The starting design is an antibody Fv set against a bacterial RelE/ParE family toxin from a type II toxin-antitoxin system. Its long CDR-H3 lies across a strand and neighbouring helices of the toxin, while CDR-L1 meets the same strand and CDR-L2 covers a charged helix face. All structures and binding outcomes here are computed predictions, not measurements.

Toxin sequence: MSLPVRTTRESDEQIRQIDDWWRTNRPTAPDLFLHELTTAFEIIGDAPYIGRAYRRSPIPATRRFLLAACRYHVYYVPQTSDVIVLAVWHARRGAGPPLRVS

Starting design: VH: QVQLVQSGAEVKKPGASVKVSCRASGYTITAAYISWVRQAPGQGLEWMGWINPKKGKTDYSQKLQGRVTMTTDTSTNTVYMELRTLQSDDTAVYYCARTYFLGGNSSFDVIMDVWGQGTTVTVSS VL: DVVMTQSPLSLPVTLGQPASISCRSSQSLLRNDYHDDLNWFQQGPGQSPRRLIYKVDFRASGVPDRFSGSGSGTDFTLKISRVEAEDVGVYYCMQSVQTPWTFGGGTKVEIK

Structure prediction before any mutation:
């Protein structure tokens, strides 16, 4: 049984910025990010523990899922009745996303 | 370049059917949903429904339930919208528009980010 | 069905001046306790609609920053800080919280 996947205001803004970047800067594959993200949310909803544990997070149970082609990680927390996406962050971007306890 | 290219204008008599095509260019039609929206002359926009081309699932506006059918032909990268039993108040420009739903229950959806050029359907006796 | 009511229906504006468009819904557009599913579309004369703003205040790709959205629950606003000639057209709000997705009646922005 699939869990609903929810985003935060912070992860929505990150998704918006990345989508805008791809549409602007990758005109031969402007949708690659959205396509991979859509697929990833489906996978994460179906198998919430498929991502790797991310120990640097102040939020317990944070997991990380790689979007292989566009090279972003989806940071998320499985919960009893849903999954919450905390951040979408480029895999090679230095310090990682600014995760914090809500 | 991502585009949705629609079939040409149609003139129909009351009681007939119309089938409008929407061909995706620059992406694979099964990657996203297609919504249909119509606009009667001098009027606002009315949502008709959407189709998930990958799974074939549809959701139609209750106003049009029973008269509308949406289908996919993956070999031509095309979605079709058929509206049956046409009446004069079905005269409108019909648009297809792409939607990404993130995870179904996600609060972030990319609603109608690419629109077709529109197809004028005129229903008159 | 969620009823979307826009005002004004017609909005003549002097070039370079601000414009403000109101959209109200018959019920809350809040989804998942922290997101309102309210969208804005722009339709220039003789053109297809284009996505302008989604989730109340997120600008779509390529939309100038003179456009901004605000509001919550049932009361939403689109603002243009300095109207330009290219902004002429009809603006529609749309709720996407439940099907059927429903549009407001439109606001025609024109230069006076």
């Amino acid at each position: 049984m699939s869990l609903p996947v929810r985003t935060t205001r912070e992860s929505d803004e990150q998704i918006r910025q990345i989508d805008d970047w791809w549409r602007t800067n990758r005109p031969t594959a402007p949708d690659l990010f959205l396509h991979e993200l859509t697929t990833a949310f489906e996978i994460i909803g179906d198998a919430p523990y498929i991502g790797r544990a991310y120990r640097r997070s102040p939020i317990p149970a944070t997991r990380r899922f790689l979007l292989a082609a566009c090279r972003y990680h989806v940071y998320y927390v499985p919960q009893t009745s849903d999954v919450i996406v905390l951040a979408v962050w480029h895999a090679r971007r230095g310090a990682g996303p600014p995760l914090r306890v809500s | 370049q991502v585009q949705l290219v629609q079939s040409g204008a149609e003139v129909k008599k009351p009681g007939a059917s119309v089938k409008v095509s929407c061909r995706a260019s620059g992406y694979t039609i099964t990657a996203a949903y297609i919504s249909w929206v119509r606009q009667a002359p001098g009027q606002g926009l009315e949502w008709m429904g959407w189709i998930n081309p990958k799974k074939g699932k549809t959701d139609y506006s209750q106003k049009l339930q029973g008269r509308v059918t949406m289908t996919t032909d993956t070999s031509t990268n095309t979605v079709y919208m058929e509206l049956r039993t046409l009446q004069s108040d079905d005269t409108a420009v019909y648009y297809c528009a792409r939607t990404y739903f993130l995870g179904g229950n996600s609060s972030f959806d990319v609603i109608m980010d690419v629109w077709g050029q529109g197809t004028t359907v005129t229903v008159s006796s | 069905d969620v009823v979307m009511t826009q005002s004004p229906l017609s909005l003549p504006v002097t070039l370079g001046q601000p414009a403000s468009i109101s959209c109200r819904s018959s019920q809350s557009l809040l989804r998942n306790d922290y997101h309102d599913d309210l969208n804005w579309f722009q339709q220039g004369p003789g053109q297809s609609p284009r996505r302008l703003i989604y989730k109340v205040d997120f600008r779509a790709s390529g939309v100038p920053d003179r456009f901004s959205g605000s509001g919550s629950g049932t009361d939403f606003t689109l603002k243009i800080s300095r109207v330009e000639a290219e902004d002429v057209g009809v603006y529609y709000c749309m709720q996407s919280v439940q099907t059927p997705w429903t549009f407001g009646g439109g606001t025609k922005v024109e230069i006076k």

Numbering runs sequentially along each chain. Antibody residues carry VH or VL, and the rest belong to the toxin. At the outset, VH Y100, VH L102 and VH F108 rest on a hydrophobic patch made of I15, L34, L37 and F41, with salt bridges to R9, R23 and D31 around it. Each step makes swaps in the working design, the best so far, and is judged against it.

## Step 1: VH Y27K

Q: VH Y27, in CDR-H1, only grazes D31. What happens with a lysine there?

A: Predicted binding is about the same, and the working design stays as it is. The lysine brushes H35 and makes no salt bridge with D31, so neither side chain seems to contribute much.

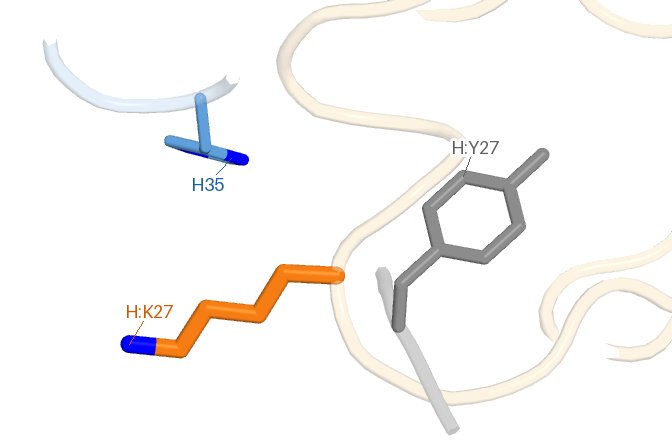
VH Y27K near toxin H35, with the old binder laid onto the new pose; old side chains are gray, new ones orange and toxin residues blue. These views use one predicted model apiece and draw its polar contacts as dashes; a bond that most other predictions lack is treated as absent in the text.

## Step 2: VH D113L

Q: VH D113, in CDR-H3, forms a salt bridge with R23 but also sits near the like-charged D31. How does a neutral leucine fare?

A: The swap is predicted to weaken binding greatly and is dropped. No reliable pose emerges. Pairing with R23 probably matters more than any relief from repulsion by D31.

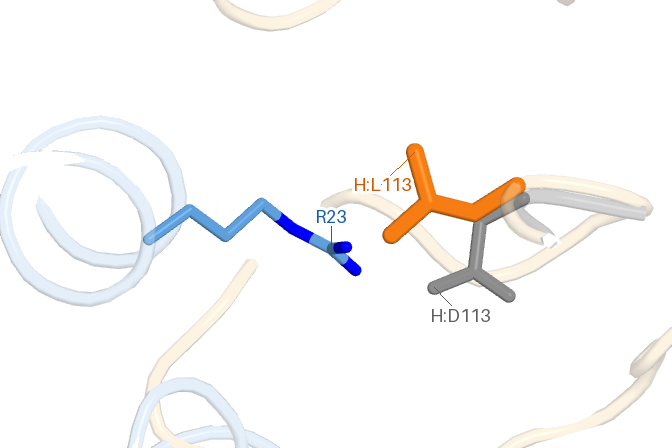
VH D113L beside toxin R23, with the variant laid onto the earlier pose.

## Step 3: VH F101I

Q: VH F101, in CDR-H3, makes glancing contact with T38. Does trading its ring for isoleucine matter?

A: It leaves predicted binding essentially unchanged and is not kept. Isoleucine touches T38 just as lightly, which suggests the ring does little at the interface.

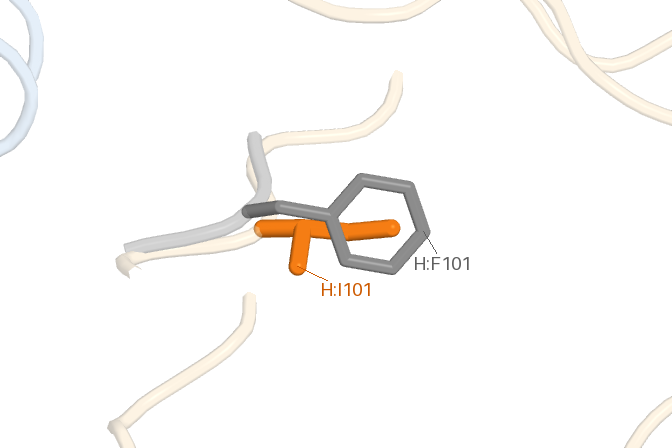
VH F101I, with no toxin residue close enough to draw.

## Step 4: VL F58E+R59T

Q: In CDR-L2, VL F58 lies against R9, D12, E13 and R16, while VL R59 skims R16. What do glutamate and threonine do in their places?

A: Together they are predicted to weaken binding sharply, so neither stays. The complex cannot be placed with confidence. Charged side chains have carbon stems that a ring can rest on, and glutamate may give up that packing while repelling D12 and E13. The effects of the two swaps cannot be separated here.

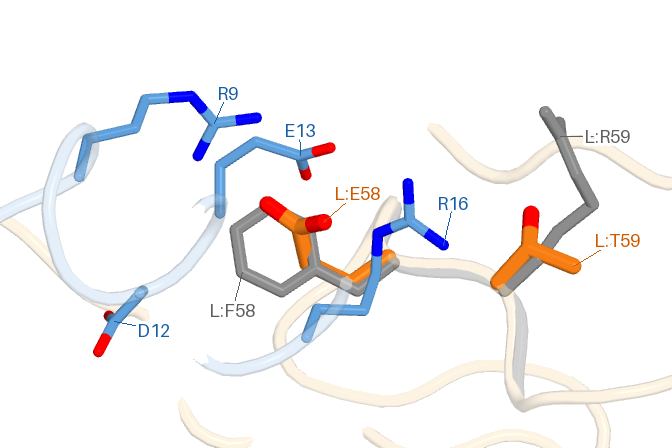
VL F58E+R59T laid onto the earlier pose, with toxin R9, D12, E13 and R16.

## Step 5: VL N32S

Q: VL N32, in CDR-L1, leans on the strand residue R6 and shares a backbone hydrogen bond with it. What comes of shortening it to serine?

A: This is predicted to strengthen binding, and VL N32S enters the working design. Serine hydrogen-bonds to R6, and VH R98 settles against D31, while CDR-H3 loses contacts with P4, T7 and I15. The smaller polar group may fit better beside R6, though this mixed exchange does not fully explain the gain.

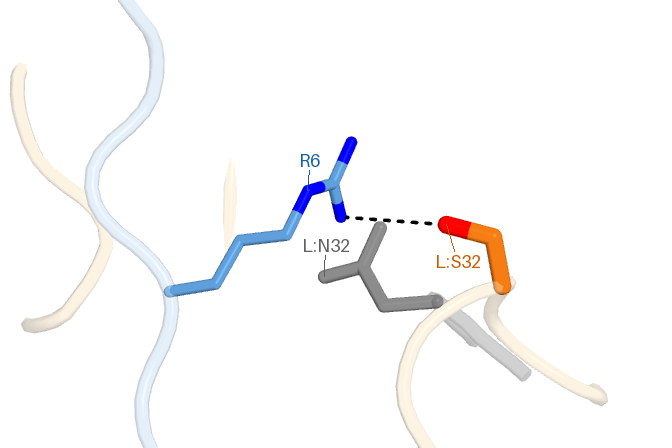
VL N32S beside toxin R6.

## Step 6: VH Y33R+L102M

Q: VH Y33, in CDR-H1, grazes E42, and VH L102, in CDR-H3, now sits loosely over L34, L37, T38 and F41. How do arginine and methionine compare?

A: The pair is predicted to weaken binding considerably and is set aside. Methionine packs against L37, T38 and F41, but arginine finds no steady partner. Among other changes, VH K54 gains a salt bridge to E42, while VL K55 loses its packing on D12 and VL F58 lifts off R9 and E13. That loosening of CDR-L2 may outweigh the gains, and either swap could be responsible.

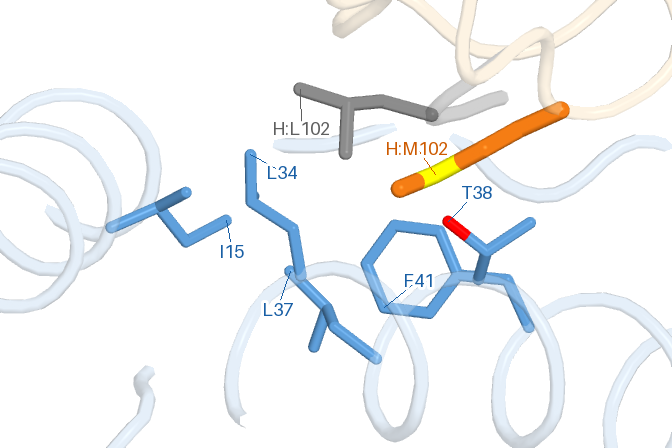
VH L102M among toxin I15, L34, L37, T38 and F41.

## Step 7: VL Y54Q+F58E

Q: The framework residue VL Y54 lightly touches R16, and VL F58 covers R9, D12, E13 and R16. What if they become glutamine and glutamate?

A: Much weaker binding is predicted, and both swaps are discarded. There is no dependable pose to inspect. Stripping both rings from around R16 plausibly removes a surface the helix rests on.

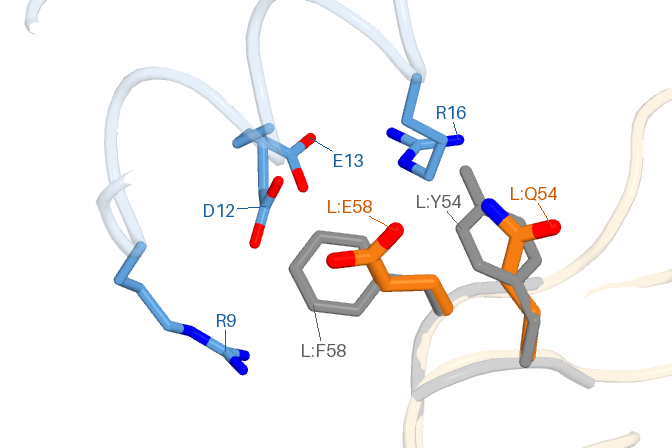
VL Y54Q+F58E laid onto the earlier pose, with toxin R9, D12, E13 and R16.

## Step 8: VL D57H+S61G

Q: In CDR-L2, VL D57 makes a salt bridge with R9, while VL S61 hydrogen-bonds to D20 and sits against D20 and R23. What follows from histidine and glycine?

A: These swaps are predicted to weaken binding greatly and are not carried forward. Neither new residue holds a steady contact, and the pose shifts. VL K55 loses its salt bridge to D12, although VH K54 gains one to E42. The original residues likely help hold CDR-L2 in register along the helix.

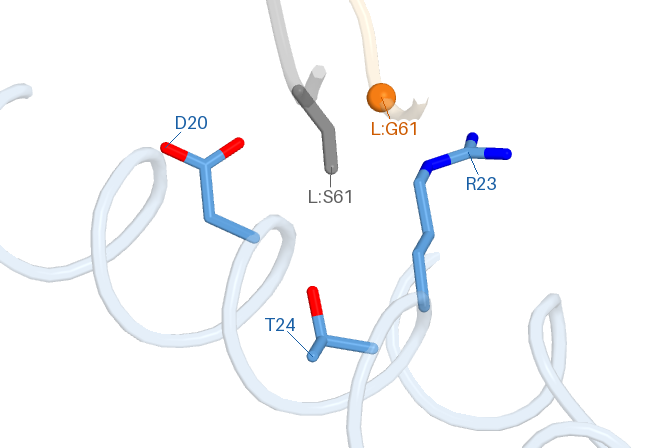
VL S61G near toxin D20, R23 and T24.

## Step 9: VH A31N+G104Y

Q: VH A31, in CDR-H1, meets H35 through packing and a backbone hydrogen bond, and VH G104, in CDR-H3, just reaches F41. What do the larger asparagine and tyrosine bring?

A: They are predicted to strengthen binding, and both join the working design. Asparagine keeps the same contacts with H35, though VH Y100 loses its own. Tyrosine spreads over V5, F41, E42, G45 and D46, hydrogen-bonds to D46, and pairs its backbone with that of V5. This newly covered surface is a plausible reason for the gain, but neither swap is tested alone.

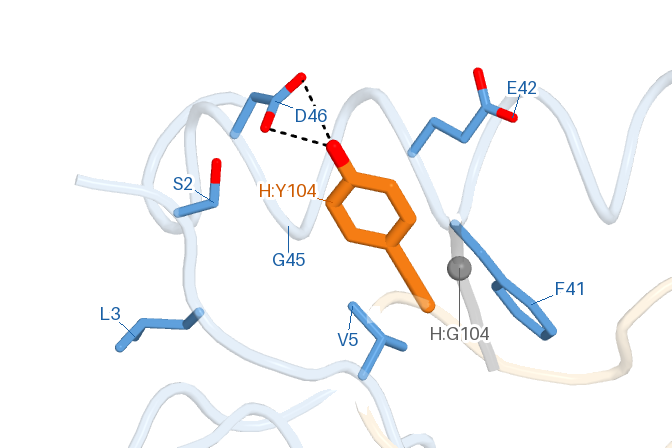
VH G104Y with toxin S2, L3, V5, F41, E42, G45 and D46.

## Step 10: VH G103D

Q: Next door in CDR-H3, VH G103 brushes V5 and F41. How does aspartate do here?

A: It is predicted to weaken binding severely, so glycine stays. The variant has no trustworthy pose. A charge is probably costly beside these hydrophobic residues, and the loop may also need glycine's small size or backbone freedom.

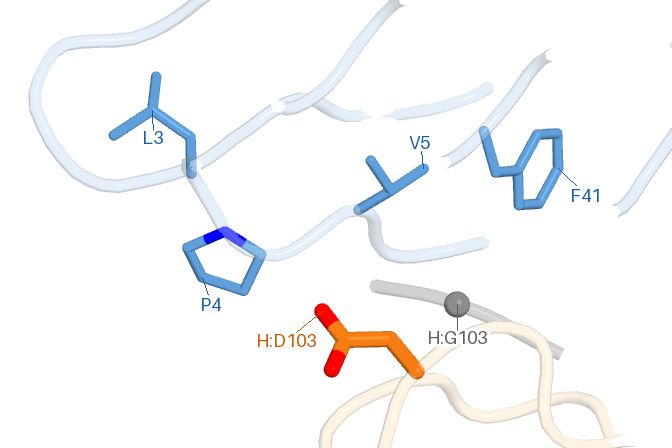
VH G103D near toxin L3, P4, V5 and F41.

## Step 11: VH L102I + VL F58E

Q: VH L102 now skims T7, I15, L34 and F41, while VL F58 still lies on R9, D12, E13 and R16. What is the effect of isoleucine and glutamate?

A: The prediction is a large weakening of binding, and the working design is unchanged. No convincing pose is found. Every variant carrying VL F58E has ended this way, which casts suspicion on the glutamate without clearing the isoleucine.

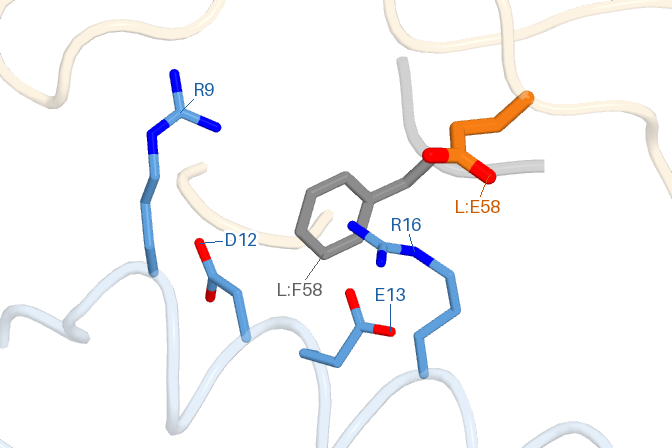
VL F58E beside toxin R9, D12, E13 and R16.

## Step 12: VH L102I+G103R

Q: VH L102 has those same light contacts, and VH G103 grazes V5 and F41. What happens when these neighbours become isoleucine and arginine?

A: The combination is predicted to weaken binding greatly and is left behind. Its pose is too uncertain to read contacts from. With aspartate and arginine both faring poorly at VH 103, crowding or lost flexibility seems likelier than the sign of the charge. Isoleucine, which branches close to the backbone, may add strain.

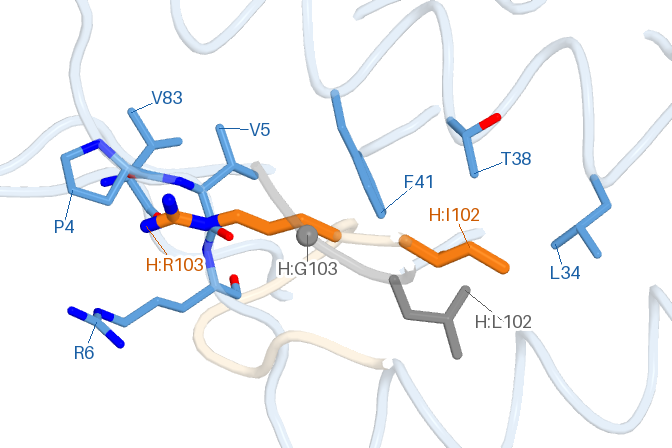
VH L102I+G103R laid onto the earlier pose, with toxin P4, V5, R6, L34, T38, F41 and V83.

## Step 13: VL F58A

Q: VL F58 spans R9, D12, E13 and R16. What does alanine do, removing the ring without adding a charge?

A: It is predicted to weaken binding, and phenylalanine is retained. Alanine reaches only R16, and VL D57 loses its salt bridge to R9. This single swap suggests that the ring both covers the helix and steadies its neighbour. The loss is milder than in the glutamate variants, where the charge or the accompanying swaps may cost more.

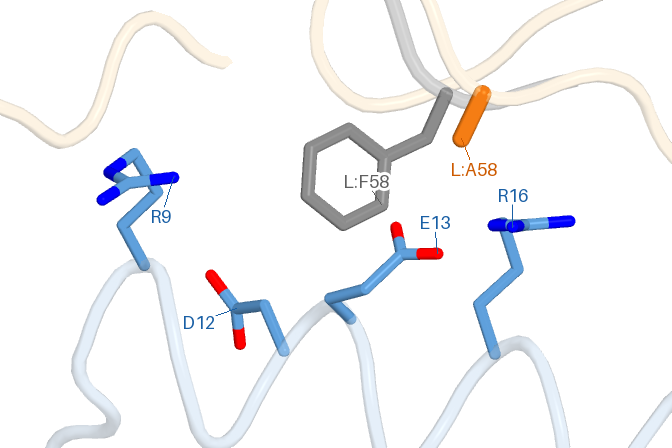
VL F58A with toxin R9, D12, E13 and R16.

## Step 14: VH N52K+N105G

Q: VH N52, in CDR-H2, has no lasting contact with the toxin, and VH N105, in CDR-H3, brushes S2 and P4. How do lysine and glycine fare?

A: The pair is predicted to strengthen binding and becomes part of the working design. Lysine forms a salt bridge with E42, glycine stays lightly against P4, and VL S32 regains its hydrogen bond to R6. The new charge pair may help, as may a more flexible CDR-H3, but their shares are unknown.

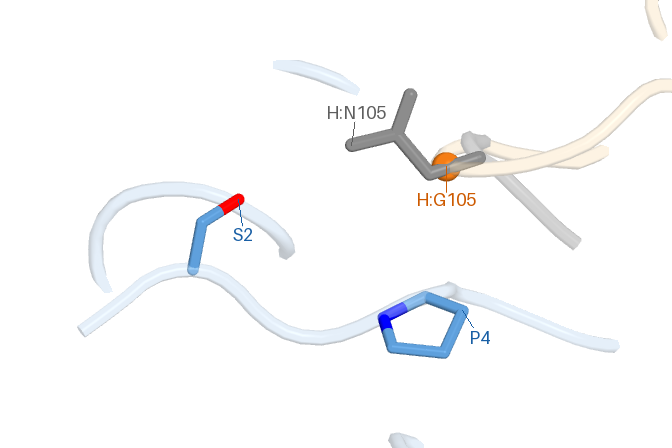
VH N105G near toxin S2 and P4.

## Step 15: VH R98D

Q: VH R98, at the base of CDR-H3, forms a salt bridge with D31 while lying near the like-charged R23. What does reversing its charge do?

A: The reversal is predicted to weaken binding sharply and is dropped. Aspartate scarcely reaches R23, and the bridge to D31 is gone. VH D113 also loses its bridge to R23, and new CDR-H1 contacts with D31 apparently cannot compensate. VH R98 and VH D113 probably work as one arrangement of charges, matched to D31 and R23.

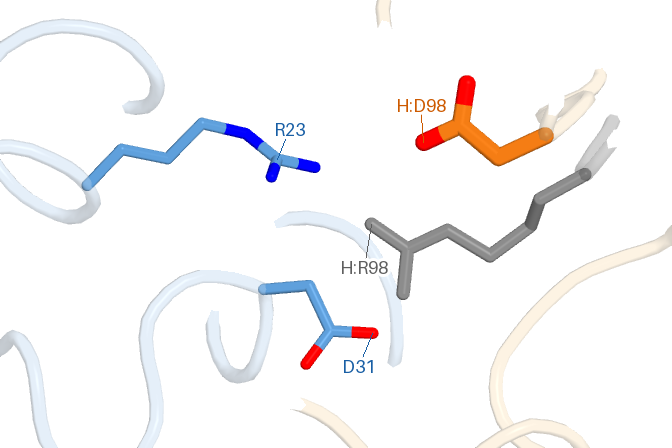
VH R98D with toxin R23 and D31.

## The final design and what the toxin wants

The best design overall comes from step 14. It carries VH A31N+N52K+G104Y+N105G and VL N32S, and is predicted to bind far more strongly than the start, with a confidently modelled interface.

Final design: VH: QVQLVQSGAEVKKPGASVKVSCRASGYTITNAYISWVRQAPGQGLEWMGWIKPKKGKTDYSQKLQGRVTMTTDTSTNTVYMELRTLQSDDTAVYYCARTYFLGYGSSFDVIMDVWGQGTTVTVSS VL: DVVMTQSPLSLPVTLGQPASISCRSSQSLLRSDYHDDLNWFQQGPGQSPRRLIYKVDFRASGVPDRFSGSGSGTDFTLKISRVEAEDVGVYYCMQSVQTPWTFGGGTKVEIK

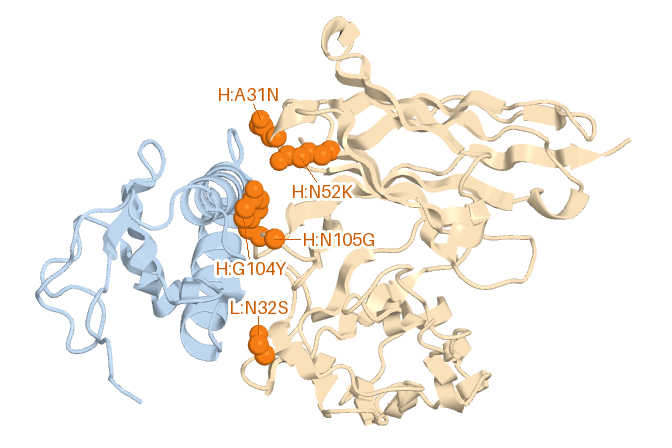
The final complex, with the toxin pale blue, the antibody pale orange and side chains that differ from the start as orange spheres.

Along the toxin's charged helix, the predictions favor an aromatic ring at VL 58, supported by matched polar partners: VL D57 for R9, VL K55 for D12 and VL S61 for D20. They also favor a base at VH 98 facing D31 and an acid at VH 113 facing R23. Single swaps give the clearest evidence that VL 58, VH 98 and VH 113 carry the interface.

Around the strand and the helix bearing F41, the preference is for a small hydrogen-bonding residue at VL 32 and glycine at VH 103. Tyrosine at VH 104 and lysine at VH 52 extend the interface toward D46 and E42, though each is favored only as part of a pair of swaps. Leucine remains the safest choice at VH 102, where no alternative is tested alone, while VH 27 and VH 101 tolerate the swaps tried.

The predictions argue against removing the VL 58 ring, stripping the polar contacts from CDR-L2, or placing a charged side chain at VH 103. They also disfavor giving up a salt bridge just to escape a nearby like charge.